Client: My target is a cupin type-2 domain-containing protein: MCAGLAACPPRTGYLACHRHTQAEIYYITAGSGVVVIDGTEHVVSKGAVVFIPGDAEHGVRNEGEESLEWFYVFPTAGFGDVVYRFSRETKL
My starting binder is a nanobody: QVQLQESGGGLVQAGGSLRLSCAASGGTDSIYLMAWFRQAPGKAREFAAGINRSGSTKDYEDSVKGRFTISRDNAKNTMYLQMNSLKPEDTAVYYCAAPGFIDYSQRWAEQNYAYWGKGTQVTVSS

Structure prediction before any mutation:
Amino acid sequence: MCAGLAACPPRTGYLACHRHTQAEIYYITAGSGVVVIDGTEHVVSKGAVVFIPGDAEHGVRNEGEESLEWFYVFPTAGFGDVVYRFSRETKL
Amino acid sequence: QVQLQESGGGLVQAGGSLRLSCAASGGTDSIYLMAWFRQAPGKAREFAAGINRSGSTKDYEDSVKGRFTISRDNAKNTMYLQMNSLKPEDTAVYYCAAPGFIDYSQRWAEQNYAYWGKGTQVTVSS
Repeated sequence: MCAGLAACPPRTGYLACHRHTQAEIYYITAGSGVVVIDGTEHVVSKGAVVFIPGDAEHGVRNEGEESLEWFYVFPTAGFGDVVYRFSRETKL
Repeated sequence: QVQLQESGGGLVQAGGSLRLSCAASGGTDSIYLMAWFRQAPGKAREFAAGINRSGSTKDYEDSVKGRFTISRDNAKNTMYLQMNSLKPEDTAVYYCAAPGFIDYSQRWAEQNYAYWGKGTQVTVSS
């Protein structure tokens, strides 16, 4: 298994919607925001546990005034096995 | 929206120095990381140097370590790249970038970067 820490900064932070074959878990460590899973929005805050099924389209946004921070886990030995696939344009 | 504007590129002889600047505007309180990426002719864009908001984390691609120094002035919302001992291999378009989100296990992965400047050309002649 491999794991990491991530953050969406206040007001403008987001993780574009994408998918990968691996299931994923988020544990929200600070702040509040929205996790989108297969088009459904889930309001989350510190202490929330989020299960993202394999191949589910998901993203994160933070329109709030505090950093949204989370711990994430993949079932693979390393990040090199996780291939991100984006189903819509990333904002640039 | 975060907006980034590079300046300071140009033509310089090998062994010379340049200082690049990247001015940030629009939501700058939310910029936790900034990075320089560069794209040499015919090559993929690659990470060159990166810095966090406080300056406590600075990182460099191996080929530029010891020659390039990244810094930032938060009062001016500006990041700098001091490039010394320049080589012809440093010839590239240099891009300032900021991420949409931070992955602390992969801070400098290009895929995390949502906000990009237009780039500034650096040419190092022999």
Where does it sit?

Consultant: Its CDR3 loop pairs backbone to backbone with the target strand carrying L5, A6 and A7, and reaches target Y14, Y72 and F79. CDR1 lies near target P9. Numbering is sequential along each chain, not by an antibody scheme. The structures and the effects of all edits are computed, not measured.

Client: Suppose the binder gets Y to F at position 32 and D to L at position 103. What happens?

Consultant: Binding is predicted to weaken. Binder Y32 rests against target P9 and S67, and D103 hydrogen-bonds to target Y72. Both edits remove polar groups, but the mutant cannot be placed reliably, so the cause is uncertain. The starting design stays.

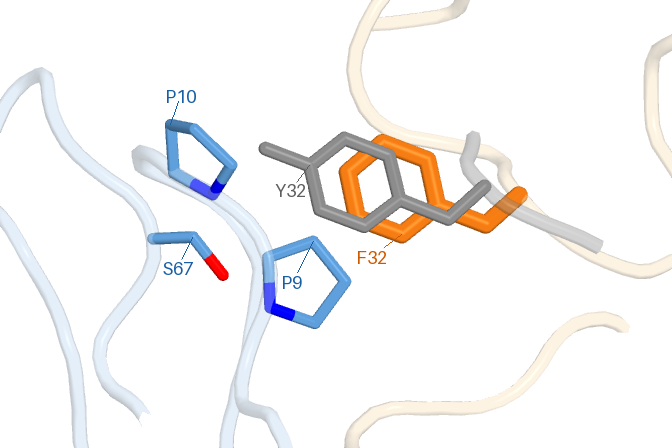
Y to F at position 32, with the old side chain gray, the new one orange, and target P9, P10 and S67 blue. Here and below, any dashes link polar atoms that lie close in one sampled model; the text counts only contacts that most of the models share.

Client: Do S to G at position 30 and F to W at position 101 make the binder less effective?

Consultant: No, more effective, by prediction. Binder G30 gives up serine's hydrogen bond to the target P10 backbone. W101 keeps target A6 and L15 and trades C8 for W70 and Y84. The larger ring may fill this hydrophobic patch better, though neither edit is isolated. Both carry forward.

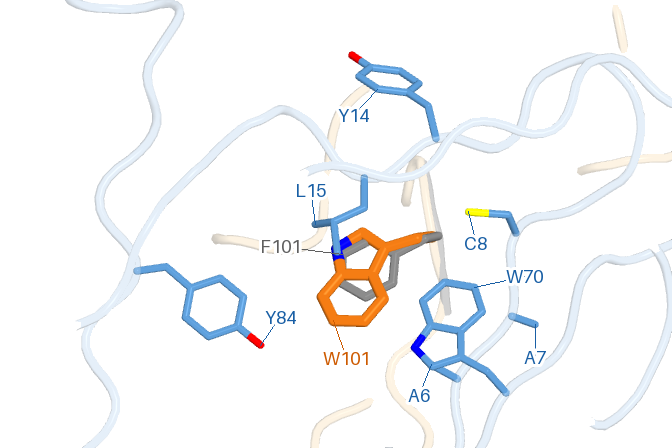
F to W at position 101, with target A6, C8, L15, W70 and Y84.

Client: Is binding impaired by I to Y at position 102 and Q to V at position 111?

Consultant: Yes, severely, in the model. Binder I102 pairs with the target A7 backbone and touches P9, while Q111 grazes target Y84 and F86. No dependable complex emerges; tyrosine may be too bulky beside the strand.

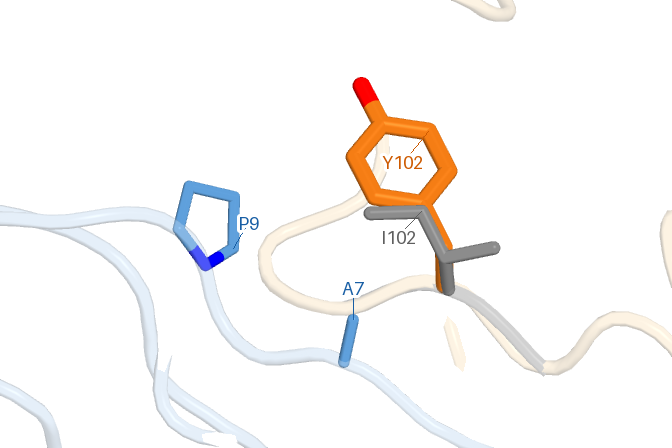
I to Y at position 102, with target A7 and P9.

Client: Might a mutant with Y to L at position 104 and Q to V at position 106 bind more poorly?

Consultant: Yes, much poorer binding is expected. Binder Y104 lies across target L5, A6 and A7, whereas Q106 only brushes target F79. The mutant's placement is uncertain, but leucine may cover the strand less well than a flat ring.

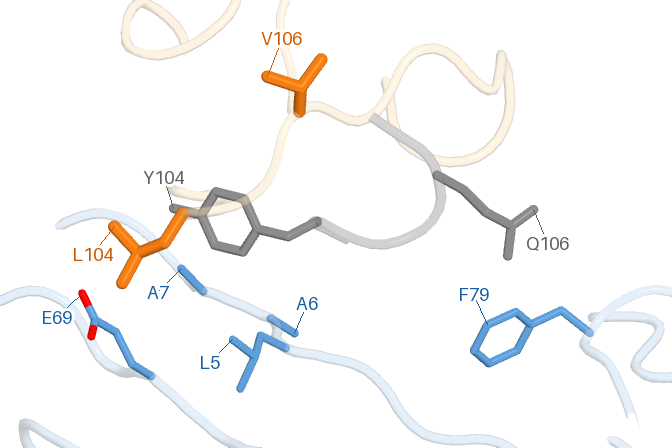
Y to L at position 104 and Q to V at position 106, laid onto the earlier pose, with target L5, A6, A7 and F79.

Client: Are I to L at position 102 and Y to K at position 115 favourable or unfavourable?

Consultant: Strongly unfavourable, as modelled. Binder I102 sits at target A7 and P9, and Y115 hydrogen-bonds to the target T12 backbone. Isoleucine's branching may suit strand pairing, but without a trustworthy mutant structure, either edit could be responsible.

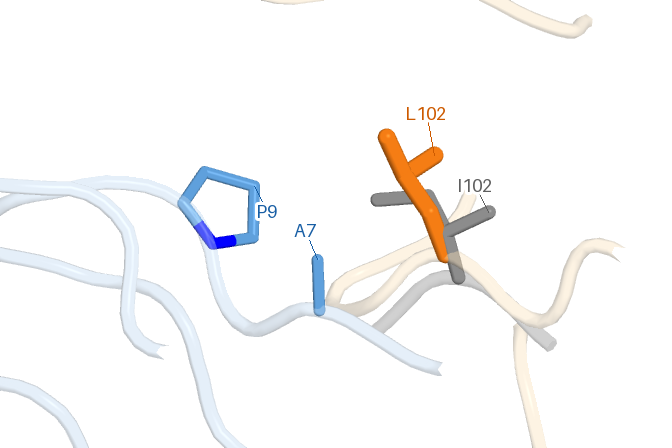
I to L at position 102, with target A7 and P9.

Client: Do Y to V at position 32 and Y to D at position 104 give better affinity than the best design so far?

Consultant: No, far poorer predicted affinity. The binder loses rings that cover target P9 and L5 to A7, and finds no clear position. Aspartate plausibly suits that nonpolar strand badly.

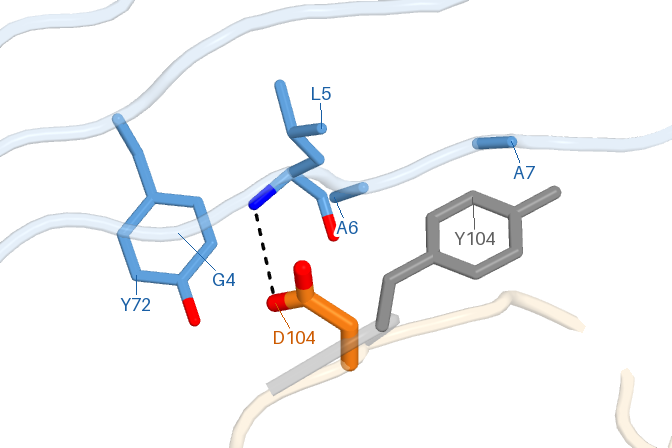
Y to D at position 104, with target L5, A6 and A7.

Client: Suppose G to P at position 100 and Q to R at position 111 go in. What then?

Consultant: Predicted binding improves greatly. Binder P100 keeps the backbone hydrogen bond with target Y14 and adds packing against it, while R111 lies against target Y84 and F86, which glutamine only skims. Proline may stiffen the loop, and arginine's flat end suits aromatic rings. Both edits join the best design so far.

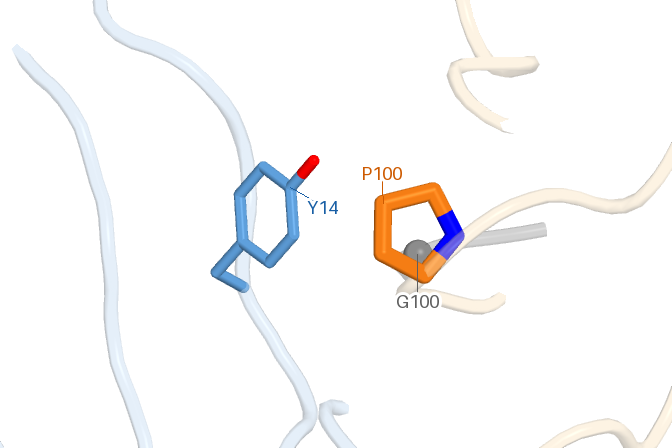
G to P at position 100, with target Y14.

Client: Do P to G at position 100 and R to D at position 111 make it less effective?

Consultant: Yes, much less, by prediction. Binder G100 retains the backbone bond to target Y14 but loses the packing, and D111 makes no lasting contact. This suggests that covering the target's aromatic residues matters.

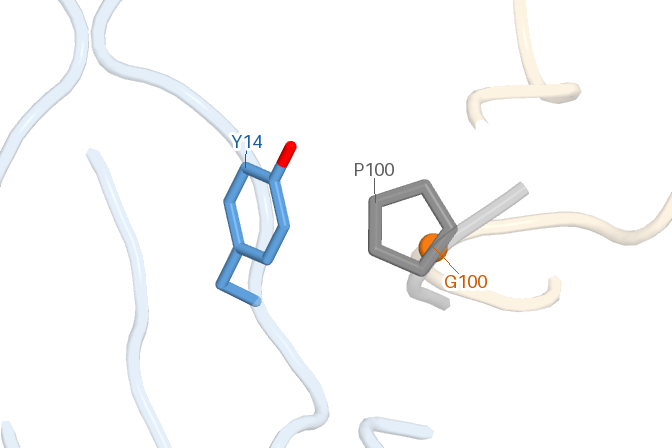
P to G at position 100, with target Y14.

Client: Is binding impaired by R to Y at position 111 and Y to R at position 115?

Consultant: Yes, modelled binding is impaired. Yet binder Y111 still meets target Y84 and F86, and R115 exchanges a faint touch on target Y14 for a hydrogen bond to the T12 backbone. The contacts don't explain the loss.

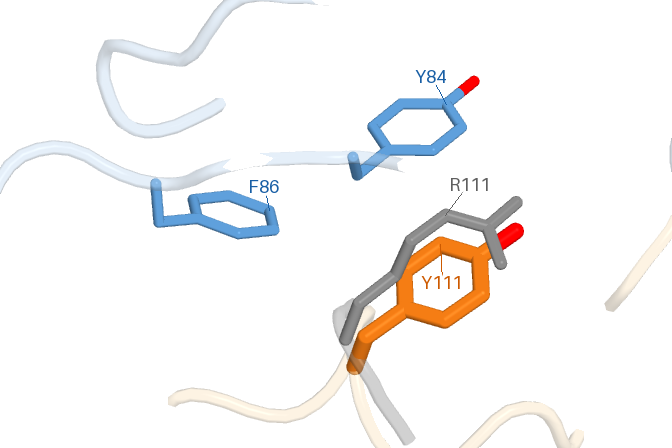
R to Y at position 111, with target Y84 and F86.

Client: Might D to W at position 103 and Y to R at position 104 give poorer binding?

Consultant: Yes, far poorer binding is expected. The edits replace the binder's small polar partner for target Y72 and its ring over target L5 to A7. No reliable arrangement appears; added bulk or charge may disrupt the pairing.

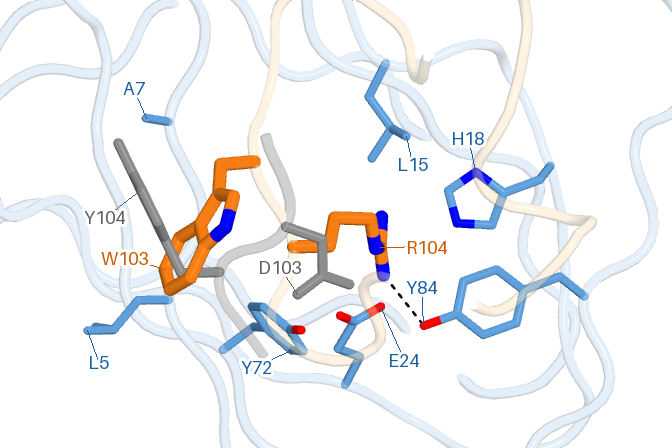
D to W at position 103 and Y to R at position 104, with target L5, A7 and Y72.

Client: Is Y to F at both positions 32 and 104 favourable or unfavourable?

Consultant: Unfavourable, by prediction. Each ring loses only its hydroxyl. Binder F104 keeps the contacts with target L5 to A7, but F32 no longer rests steadily on target P9. That may be the cost, though either hydroxyl could matter.

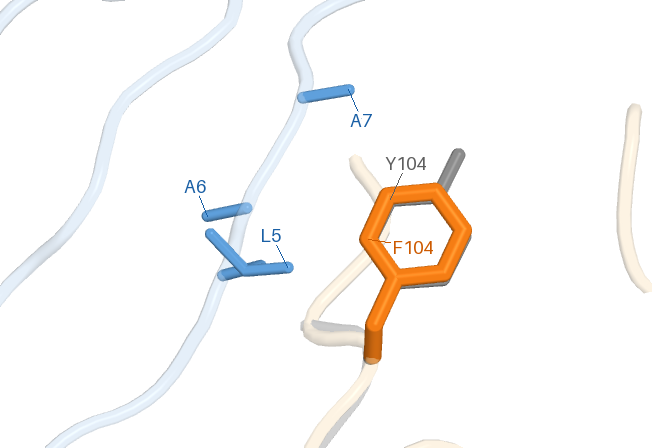
Y to F at position 104, with target L5, A6 and A7.

Client: Do D to S at position 103 and R to T at position 111 give better affinity than the best design so far?

Consultant: No, computed affinity is much poorer. The complex becomes uncertain. The shorter side chains may fail to reach target Y72, which binder D103 bonds to, and target Y84 and F86, which R111 covers.

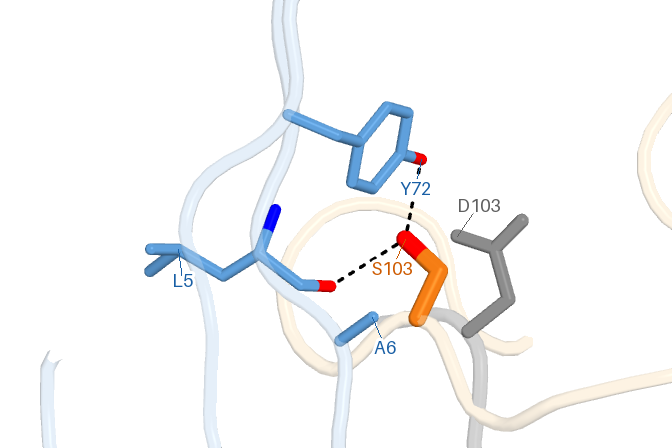
D to S at position 103, with target L5, A6 and Y72.

Client: Suppose it gets P to L at position 100 and S to Y at position 105. What follows?

Consultant: Binding is predicted to weaken sharply. Binder P100 fits against target Y14, and S105 against target F79. The mutant has no convincing placement; losing proline's rigidity or crowding position 105 could be why.

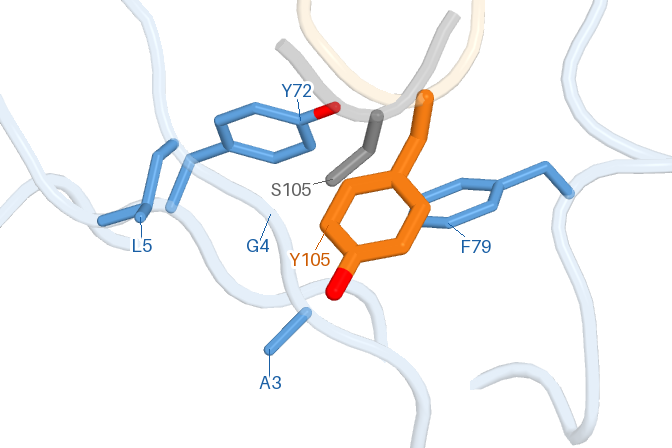
S to Y at position 105, with target G4, L5, Y72 and F79.

Client: Does P to L at position 100 with R to K at position 111 make it less effective?

Consultant: Yes, far less, as modelled. Binder L100 keeps proline's contacts with target Y14, though W101 loses its own. K111 retains target Y84 and bonds to the F79 and V82 backbones, but leaves F86. New hydrogen bonds apparently don't replace the lost packing or rigidity.

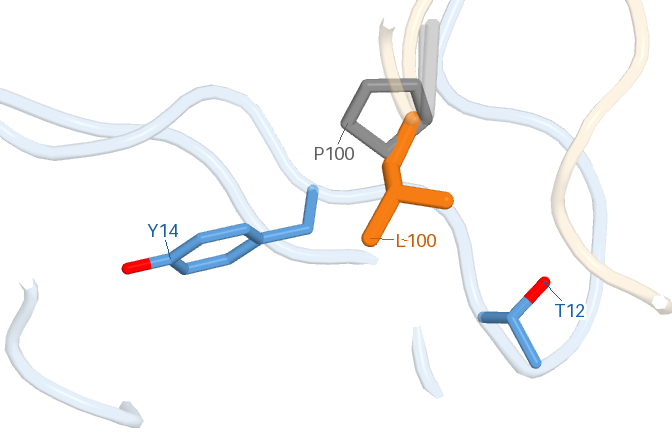
P to L at position 100, with target T12 and Y14.

Client: Is binding impaired by D to M at position 103 and R to Q at position 111?

Consultant: Yes, a large loss is predicted. No firm structure results. Methionine is a poor substitute for aspartate in bonding to target Y72, and binder Q111 hardly reaches target Y84 and F86 in an earlier design.

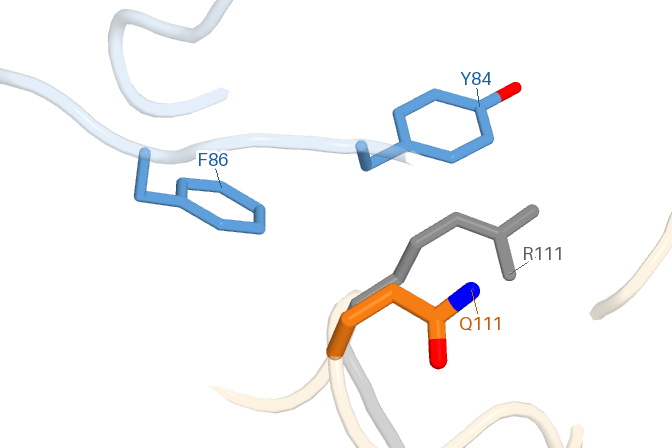
R to Q at position 111, laid onto the earlier pose, with target Y84 and F86.

Client: Might G to Y at position 30 and R to D at position 111 give poorer binding?

Consultant: Yes, much poorer binding is expected. Binder G30 just grazes target P9 and T12, so tyrosine might crowd that loop, while aspartate probably forfeits arginine's packing on target Y84 and F86. The mutant's position is too uncertain to tell.

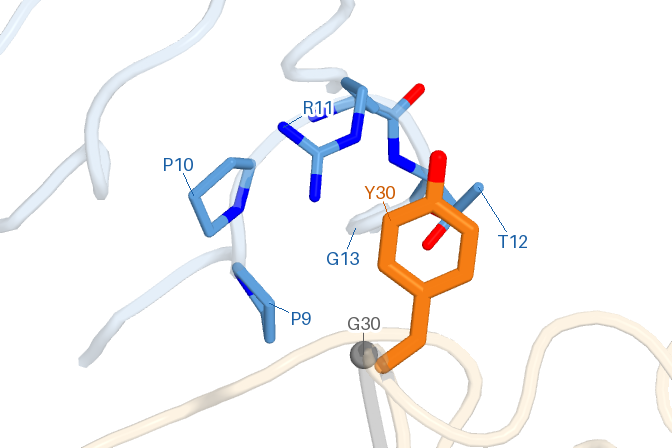
G to Y at position 30, laid onto the earlier pose, with target P9 to G13.

Client: Are S to D at position 105 and A to E at position 114 favourable or unfavourable?

Consultant: Favourable, by prediction. Binder D105 keeps target F79, adds G4 and hydrogen-bonds to the L5 backbone. E114 presses against target Y14, which alanine scarcely reaches, and forms a salt bridge with target R88. Either acid could supply the gain, and both carry forward.

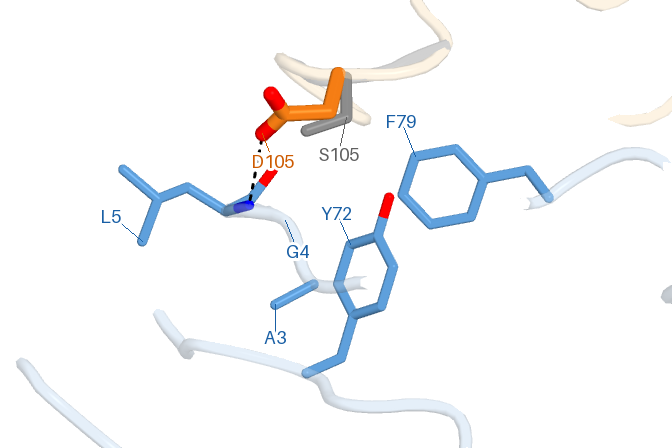
S to D at position 105, with target G4, L5 and F79.

Client: Which design is best overall?

Consultant: That mutant, which has a confidently modelled interface and is predicted to bind far better than the start: QVQLQESGGGLVQAGGSLRLSCAASGGTDGIYLMAWFRQAPGKAREFAAGINRSGSTKDYEDSVKGRFTISRDNAKNTMYLQMNSLKPEDTAVYYCAAPPWIDYDQRWAERNYEYWGKGTQVTVSS

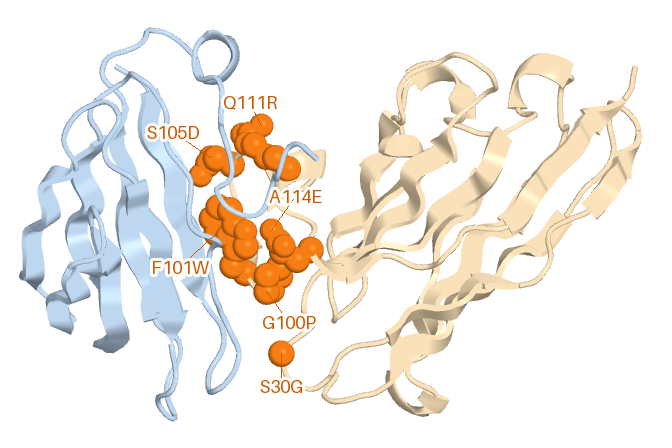
The final complex, with the target pale blue, the binder pale orange and side chains that differ from the start as orange spheres.

Client: What does this target want from a binder?

Consultant: The predictions favour a CDR3 that pairs with the target strand through I102 and Y104 and covers the nearby aromatic residues. That means rigid P100 on target Y14, large W101 against target A6, L15 and W70, and long R111 across target Y84 and F86. They also favour acids with specific partners: D103 for target Y72, D105 for the target L5 backbone and E114 for target R88. In CDR1, the favoured design has small G30 and keeps Y32 on target P9.

Every mutant replacing binder Y32, I102, D103 or Y104 is predicted to bind worse, even with conservative edits, as is every one giving up P100 or R111 or putting tyrosine at 30 or 105. Because the edits come in pairs, each single-position preference remains an inference.